# Fitting an antibody to an HxlR-type helix-turn-helix protein

The surface this antibody Fv covers is mostly helical, mixing aromatic, polar and charged side chains, with loops at its edges. It belongs to the target, an HTH hxlR-type domain-containing protein from Pseudomonadota.

Target: MENKTNDVNMHEEMRRAFNILSGKWKLEIMWLLNQKIYRFGELKKGIPGITQHMLTTKLRELEADGLISRKVYAEVPPRVEYSITAKAKGLEPTMRELTKWWIKHKDTTVINKISVGRPTKQ

Starting design: VH: EVQLVQSGAEVKKPGSSVKVSCKASGGGFRYQPTSWVRQAPGQGLEWMGGIYLFLDMANYAQKFQGRVTITADESTSTAYMELSSLRSEDTAVYYCARGNPPPGPFVSWGQGTLVTVSS VL: NFMLTQPHSVSESPGKTVTISCTRSSGSIRSNPVYWYQQRPGSAPTTVIYRYTVRPSGVPDRFSGSIDSSSNSASLTISGLKTEDEADYYCQSYDSTGIIWVFGGGTKLTVL

Predicted starting complex, target first:
């Protein structure tokens, strides 16, 4: 914990919000689940390069953060389904605007190739 | 499974326009970009542009800027590519392809639409 | 602006191994993922390698991909060649923005 209480607390809350979205494979998983309900095998097939262990780990993290829902149907064998939550759906406008912002300002780096000033980190 | 079905072959005169359709089955049309890639006889693949409804954006290769318009109708899950001011060099097979958000791969391709531009 | 350069053609006998290179003209080959597509005559392309090295479901394990940062290139290797592997092969990557697709010129593989 830092020494500056009020400013640190607000910055730390922002960091916590951004950290929910960070992590390898989380955006890919959420993107699939925005489209339909998936079973584990379908998710693994839909994300080339993800291992079973990584998918299990990321699904647990996303569930713990309330971004996905896991539902077990009492069948033999049990059927397990994953879906996007209302909390995560509420992020869609934010993710759209963040993506648009990045695409617009990423072009500033490309513009520097036309002999303007040196590109800098945003 | 996602399948992409394109409109049929067309024969066009120079100076005219062509509009090719690409109907997607399955879910997720809004969340997966649809791209258009063409291939002239004996030539390689050439990306023309794409549309991404989630972002309300269409992007075009510089070579085609001003001549190509890519649109989509979410209610029918159909993307369209219109190429104007046609020339004989535009004779090609036109593919639609659907994939994960960039920089993701194409995961499904349409069957291709032959457009022949001749007098 | 960059180009992906492939050999125009390669040929090899059944059962042998072939490697198709894909060299990026500017920027690092590692900066944007490389994908490989197979196109048989009269057919739409299909993806055979994701993100440099990853095989999609249904692609035989004799297809492999690799990367060489020193030559700024990615490669597709096909071992145990079969006549059904005769096709055109394209590499593909993205520009610095990540929204403009660039294909290599293509390589015709002949299996003699």
């Amino acid at each position: 914990m830092e020494n500056k209480t009020n400013d640190v607390n607000m910055h730390e809350e922002m960091r916590r919000a951004f950290n929910i979205l960070s992590g390898k494979w989380k955006l890919e998983i959420m993107w699939l689940l925005n489209q339909k309900i998936y079973r584990f095998g379908e998710l693994k097939k839909g994300i080339p390069g993800i291992t079973q262990h990584m998918l299990t780990t990321k699904l647990r993290e996303l569930e713990a953060d309330g971004l996905i829902s896991r539902k077990v149907y009492a069948e033999v064998p049990p059927r397990v389904e994953y879906s996007i939550t209302a909390k995560a759906k509420g992020l869609e406008p934010t993710m759209r605007e963040l993506t648009k912002w990045w695409i617009k300002h990423k072009d500033t780096t490309v513009i520097n190739k036309i002999s303007v000033g040196r590109p800098t980190k945003q | 499974e996602v399948q992409l079905v394109q409109s049929g072959a067309e024969v066009k005169k120079p100076g005219s326009s062509v509009k090719v359709s690409c109907k997607a089955s399955g879910g997720g049309f809004r969340y997966q970009p649809t791209s258009w890639v063409r291939q002239a006889p004996g030539q390689g693949l050439e990306w023309m542009g794409g549309i991404y409804l989630f972002l309300d954006m269409a992007n075009y290769a510089q070579k085609f800027q001003g001549r190509v318009t890519i649109t989509a109708d979410e209610s029918t899950s159909t993307a369209y590519m219109e190429l104007s001011s046609l020339r004989s060099e535009d004779t090609a097979v036109y593919y639609c392809a659907r994939g994960n958000p960039p920089p993701g791969p194409f995961v499904s391709w349409g069957q291709g639409t032959l457009v022949t531009v001749s007098s | 602006n960059f180009m992906l350069t492939q050999p125009h053609s390669v040929s090899e006998s059944p059962g042998k191994t072939v490697t198709i290179s894909c060299t990026r003209s500017s920027g690092s080959i590692r900066s944007n993922p490389v994908y490989w597509y197979q196109q048989r005559p009269g057919s739409a392309p299909t993806t055979v390698i994701y993100r440099y090295t990853v095989r999609p479901s249904g692609v035989p394990d004799r297809f492999s991909g690799s990367i060489d940062s020193s030559s700024n290139s990615a490669s597709l290797t096909i071992s145990g060649l079969k006549t059904e592997d005769e096709a055109d092969y394209y590499c593909q990557s993205y520009d610095s923005t990540g929204i403009i697709w660039v294909f290599g010129g293509g390589t015709k593989l002949t299996v003699l």

Nothing here is measured in a laboratory: structures and outcomes alike are computed. Numbering is sequential along each chain. Each trial is compared with the reference, the best design so far, initially the starting design.

## Heavy-chain CDR-H1 and the light-chain edge

Trial 1. Is phenylalanine in place of heavy-chain Tyr31 neutral for binding?

Prediction: No, it is detrimental. Tyrosine rests against target Trp31, Asn34, Gln35 and Glu92, with a hydrogen bond to Glu92 and a backbone hydrogen bond with Trp31. Phenylalanine keeps the ring, suggesting that the hydroxyl matters, although the variant cannot be placed reliably.

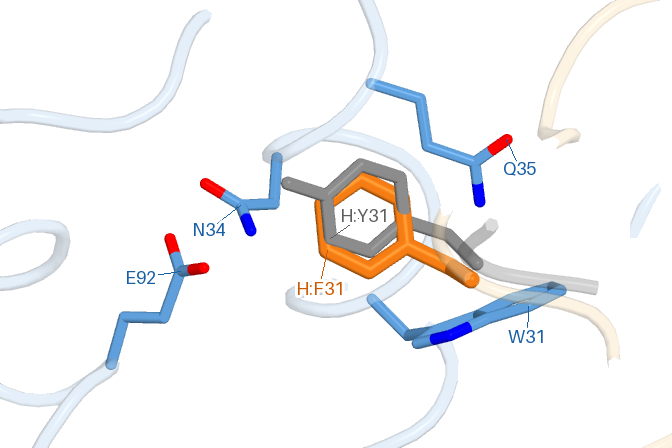
Phenylalanine (orange) in place of heavy-chain Tyr31 (gray), with target Trp31, Asn34, Gln35 and Glu92 (blue). Each close-up shows one of several predicted models, with close polar atoms joined by dashes; some don't hold up in repeat predictions, and the text doesn't count them.

Trial 2. Histidine in place of heavy-chain Gly28, with tyrosine in place of light-chain Gly98, would impair recognition. True?

Prediction: True, recognition is expected to suffer. The glycines graze target Gln35 and Lys106, respectively. Larger residues may crowd or strain these loops, but the resulting geometry is uncertain and neither mutation is isolated.

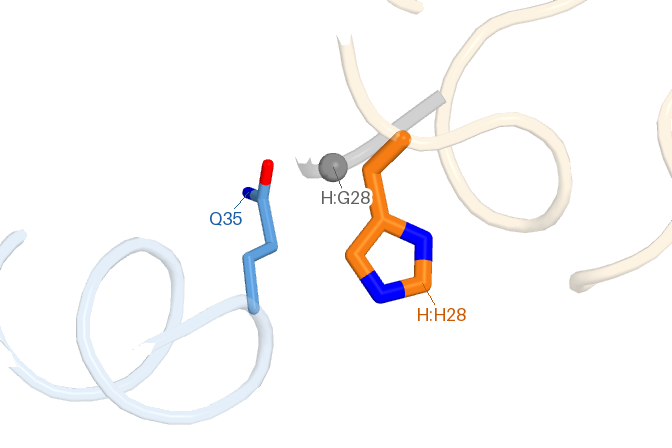
Histidine in place of heavy-chain Gly28, with target Gln35.

Trial 3. How do arginine in place of heavy-chain Tyr31 and threonine in place of light-chain Tyr50 affect affinity?

Prediction: Computed affinity decreases. The mutations remove aromatic rings from beside target Trp31 and Pro48, respectively. Lost packing is a plausible cause, though no dependable structure confirms it.

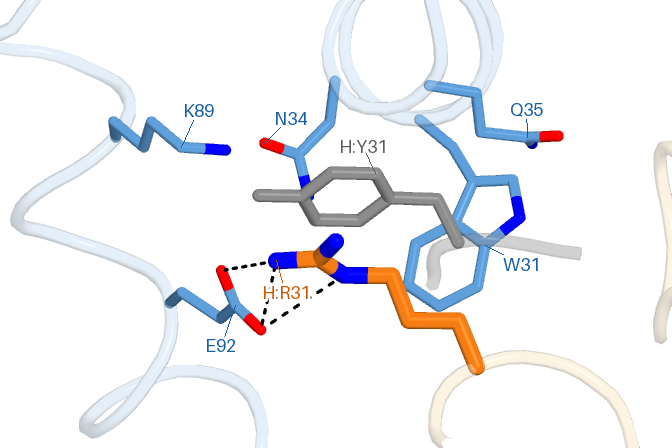
Arginine in place of heavy-chain Tyr31, with target Trp31, Lys89 and Glu92.

Trial 4. Are asparagine in place of light-chain Val54 and serine in place of light-chain Thr97 neutral for binding?

Prediction: Yes, about neutral, and neither is kept. The original residues only brush target Pro48 and Lys106, respectively, so there may be little to lose. Their replacements' contacts are unresolved.

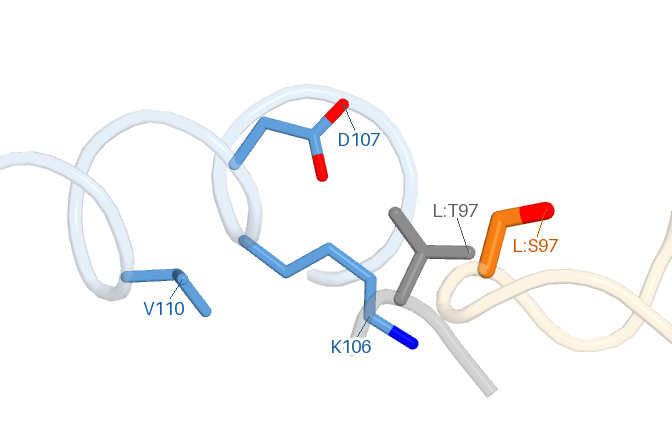
Serine in place of light-chain Thr97, with target Lys106, Asp107 and Val110.

Trial 5. Threonine in place of heavy-chain Tyr31 would impair recognition. True?

Prediction: True, and the starting design remains the reference. The variant's placement is uncertain, but threonine is probably too short to present its hydroxyl to target Glu92 as tyrosine does. Together with the phenylalanine result, this suggests a need for both reach and hydrogen bonding.

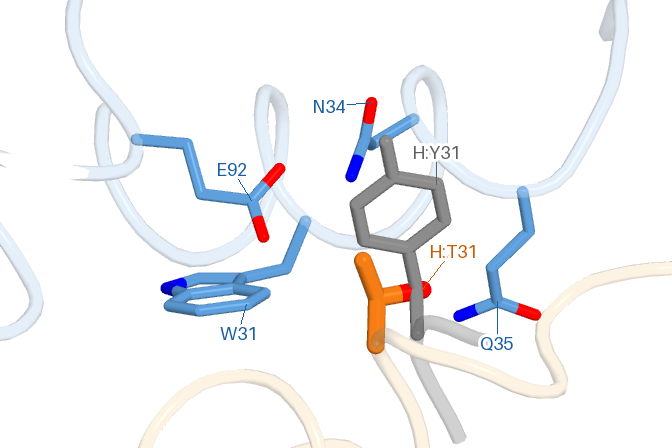
Threonine in place of heavy-chain Tyr31, with target Trp31, Asn34, Gln35 and Glu92.

## Heavy-chain CDR-H2 and CDR-H3

Trial 6. What does tryptophan in place of heavy-chain Phe54 do to affinity?

Prediction: Modelled affinity increases, and this becomes the reference. Phenylalanine lies against target Trp31, Glu92, Met95 and Arg96. As the antibody shifts, tryptophan keeps those neighbours, reaches Thr99 and hydrogen-bonds to Glu92. Its broader ring and NH donor appear to suit a nonpolar patch bordered by an acid.

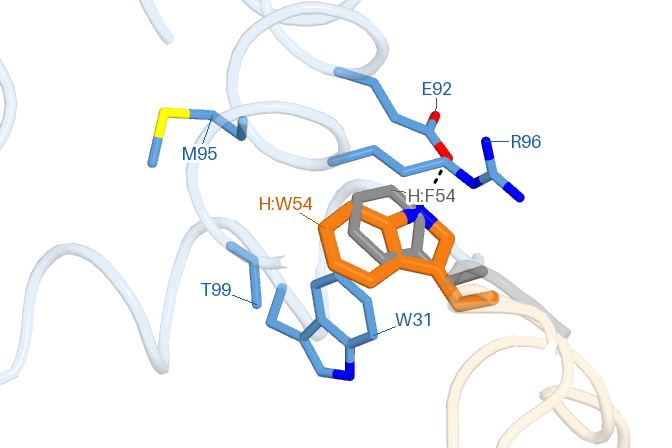
Tryptophan in place of heavy-chain Phe54, with target Trp31, Glu92, Met95, Arg96 and Thr99.

Trial 7. Is phenylalanine in place of heavy-chain Tyr52 neutral for binding?

Prediction: No, it is beneficial and is carried forward. Both rings meet target Trp31, so the contacts do not explain the gain. The antibody repositions, perhaps helped by having no hydroxyl to bury.

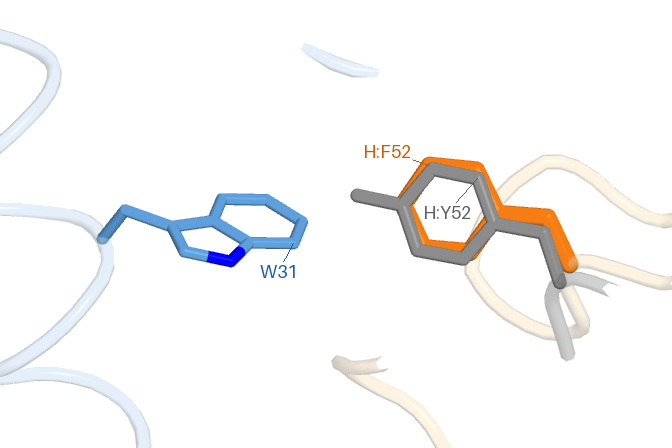
Phenylalanine in place of heavy-chain Tyr52, with target Trp31.

Trial 8. Histidine in place of heavy-chain Gly104 would impair recognition. True?

Prediction: Not true; recognition is expected to improve, and histidine joins the reference. Glycine has no lasting contact, and histidine merely skims target Gly46 and Pro48. The benefit may be indirect: the antibody resettles, and heavy-chain Asn100 gains hydrogen bonds to target Trp31 and Gln35.

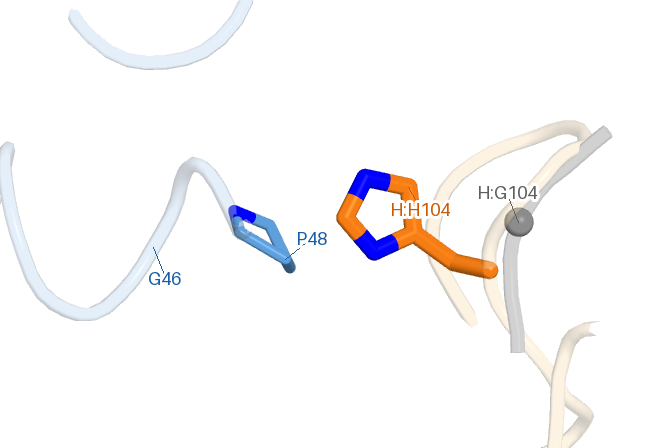
Histidine in place of heavy-chain Gly104, with target Gly46 and Pro48.

Trial 9. How does affinity respond to aspartate, tyrosine and isoleucine in place of heavy-chain Leu55, Asn100 and Pro101, respectively, plus leucine in place of light-chain Arg51?

Prediction: Computed affinity falls sharply. In the reference, Leu55 meets target Thr99, Asn100 bonds to target Trp31 and Gln35, Pro101 leans on that tryptophan, and Arg51 grazes target Pro48. Disturbing this network is probably costly, but no reliable arrangement emerges and no single mutation can be blamed.

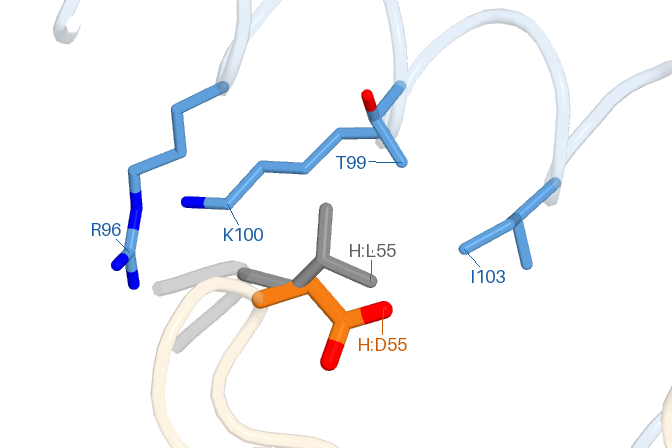
Aspartate in place of heavy-chain Leu55, with target Arg96, Thr99, Lys100 and Ile103.

## Both chains along the helices and flanking loops

Trial 10. Is binding unaffected by asparagine and glutamate in place of heavy-chain Tyr31 and Asp56, plus phenylalanine and arginine in place of light-chain Ser96 and Ile100, respectively?

Prediction: No, the combination is strongly detrimental. Asn31 loses tyrosine's close packing and hydrogen bonds, Phe96 loses serine's bonds to target Lys106 and Asp107, and light-chain position 100 has no steady contact either way. The antibody shifts, separating heavy-chain Trp54 from target Thr99. Gains, including a salt bridge from Glu56 to target Lys100, apparently cannot compensate.

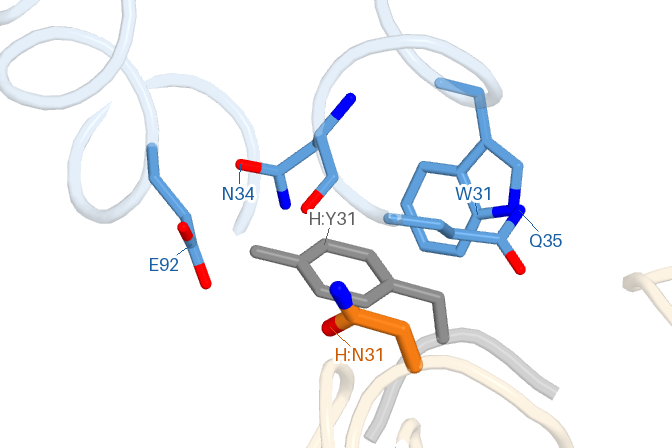
Asparagine in place of heavy-chain Tyr31, with target Trp31, Asn34, Gln35 and Glu92.

Trial 11. Histidine in place of heavy-chain Arg30, with leucine in place of light-chain Ile99, would impair recognition. True?

Prediction: Not true; modelled recognition improves, and both enter the reference. Arginine forms a salt bridge with target Glu92 but sits near positively charged target Arg96. In the shifted complex, histidine touches both lightly, while leucine loosens the contact with target Ile103. Reduced repulsion might explain the gain, though the mutations are not tested separately.

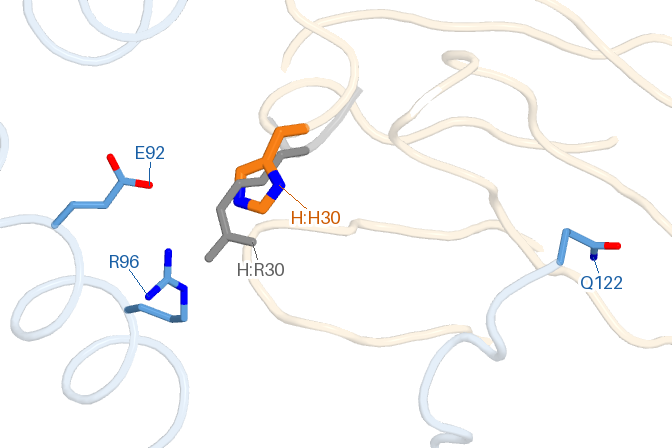
Histidine in place of heavy-chain Arg30, with target Glu92, Arg96 and Gln122.

Trial 12. What does isoleucine in place of light-chain Tyr50 do to affinity?

Prediction: There is no discernible effect, and the reference stands. Either side chain at this framework position rests on target Pro48, suggesting that nonpolar contact suffices without an aromatic ring.

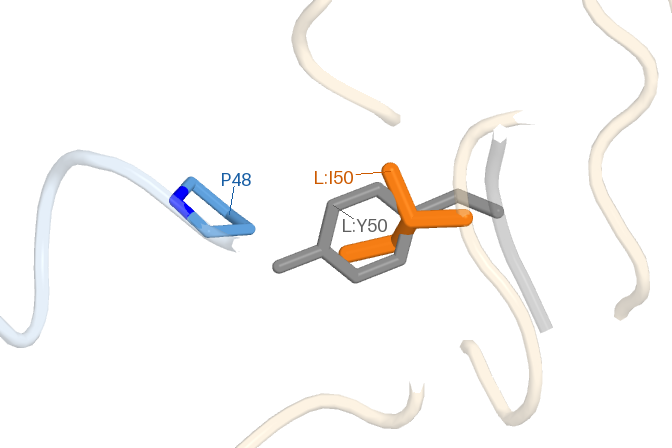
Isoleucine in place of light-chain Tyr50, with target Pro48.

Trial 13. Is isoleucine in place of heavy-chain Gly28 neutral for binding?

Prediction: No, it is detrimental. Isoleucine presses against target Gln35, which glycine only brushes, so contacts do not explain the loss. Histidine here also belongs to a poorer variant; the loop may need glycine's backbone freedom.

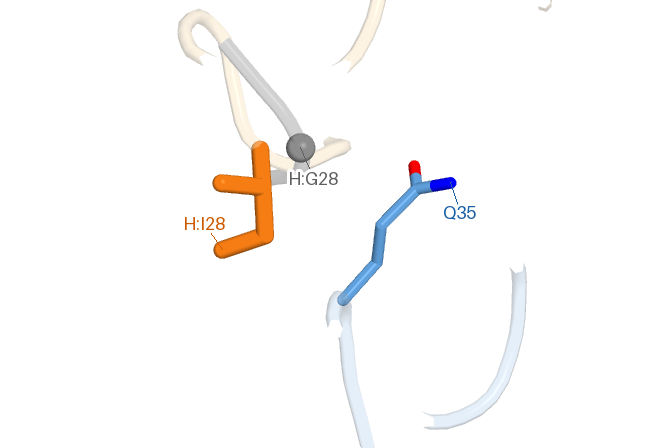
Isoleucine in place of heavy-chain Gly28, with target Gln35.

Trial 14. Leucine in place of heavy-chain Tyr31, with phenylalanine in place of heavy-chain Met57, would impair recognition. True?

Prediction: True, and severely. Leucine keeps contact with target Trp31, Asn34 and Gln35 but loses Glu92. Phenylalanine trades faint contacts with target Lys100 and Val116 for packing against Ile114. Heavy-chain His30 gains a hydrogen bond to target Glu92, while light-chain bonds to target Pro48 and Lys106 disappear. Losing tyrosine probably contributes, but its share is unknown.

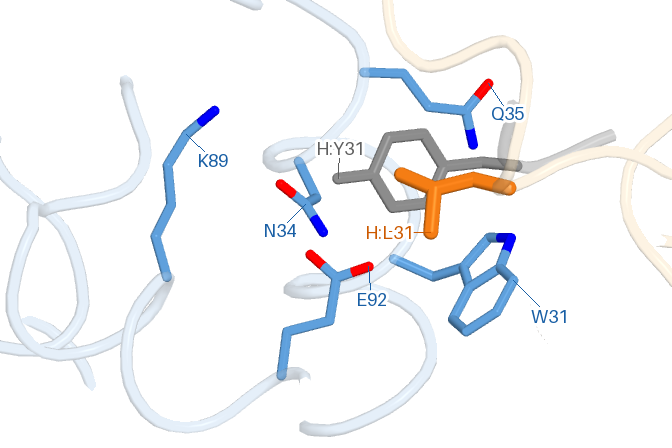
Leucine in place of heavy-chain Tyr31, with target Trp31, Asn34, Gln35 and Glu92.

Trial 15. How does affinity respond to isoleucine in place of each of heavy-chain Leu55 and Pro103 and light-chain Tyr50 and Leu99?

Prediction: Computed affinity increases, and all are kept. Heavy-chain Ile103 reaches target Glu28 and Leu32, whereas proline has no steady contact. Ile55 stays on target Thr99 and swaps a backbone bond with Lys100 for packing. Light-chain Ile50 still meets target Pro48, and the restored Ile99 fits against target Ile103 again. As the antibody shifts, heavy-chain Asp56 gains a salt bridge to target Arg96. Wider nonpolar coverage may help, but the credit belongs to the set.

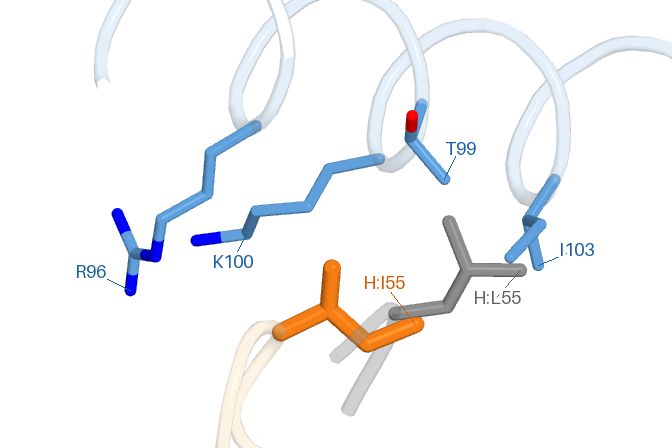
Isoleucine in place of heavy-chain Leu55, with target Arg96, Thr99, Lys100 and Ile103.

## The whole interface

Trial 15 gives the best design overall, predicted to be far better than the start. It carries heavy-chain His30, Phe52, Trp54, Ile55, Ile103 and His104, and light-chain Ile50.

Final design: VH: EVQLVQSGAEVKKPGSSVKVSCKASGGGFHYQPTSWVRQAPGQGLEWMGGIFLWIDMANYAQKFQGRVTITADESTSTAYMELSSLRSEDTAVYYCARGNPPIHPFVSWGQGTLVTVSS VL: NFMLTQPHSVSESPGKTVTISCTRSSGSIRSNPVYWYQQRPGSAPTTVIIRYTVRPSGVPDRFSGSIDSSSNSASLTISGLKTEDEADYYCQSYDSTGIIWVFGGGTKLTVL

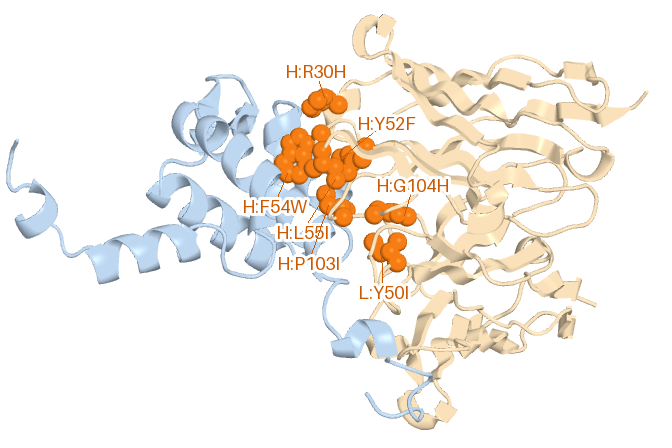
The final complex, with the target pale blue, the binder pale orange and side chains that differ from the start as orange spheres.

The predictions favor surrounding target Trp31 with heavy-chain aromatics: tyrosine at 31 and tryptophan at 54, both hydrogen-bonded to target Glu92, and phenylalanine at 52. In CDR-H3, they favor histidine at 104, alongside Asn100 bonding to target Trp31 and Gln35. With less direct support, they favor branched nonpolar residues at heavy-chain 55 and 103. The light chain covers the edges, with a nonpolar side chain at 50 against target Pro48 and serine at 96 beside target Lys106.

The same predictions argue against replacing heavy-chain Tyr31, adding bulk at heavy-chain Gly28 or overhauling heavy-chain Asn100 and Pro101 along with other contacts. More tentatively, they disfavor positive charge beside target Arg96.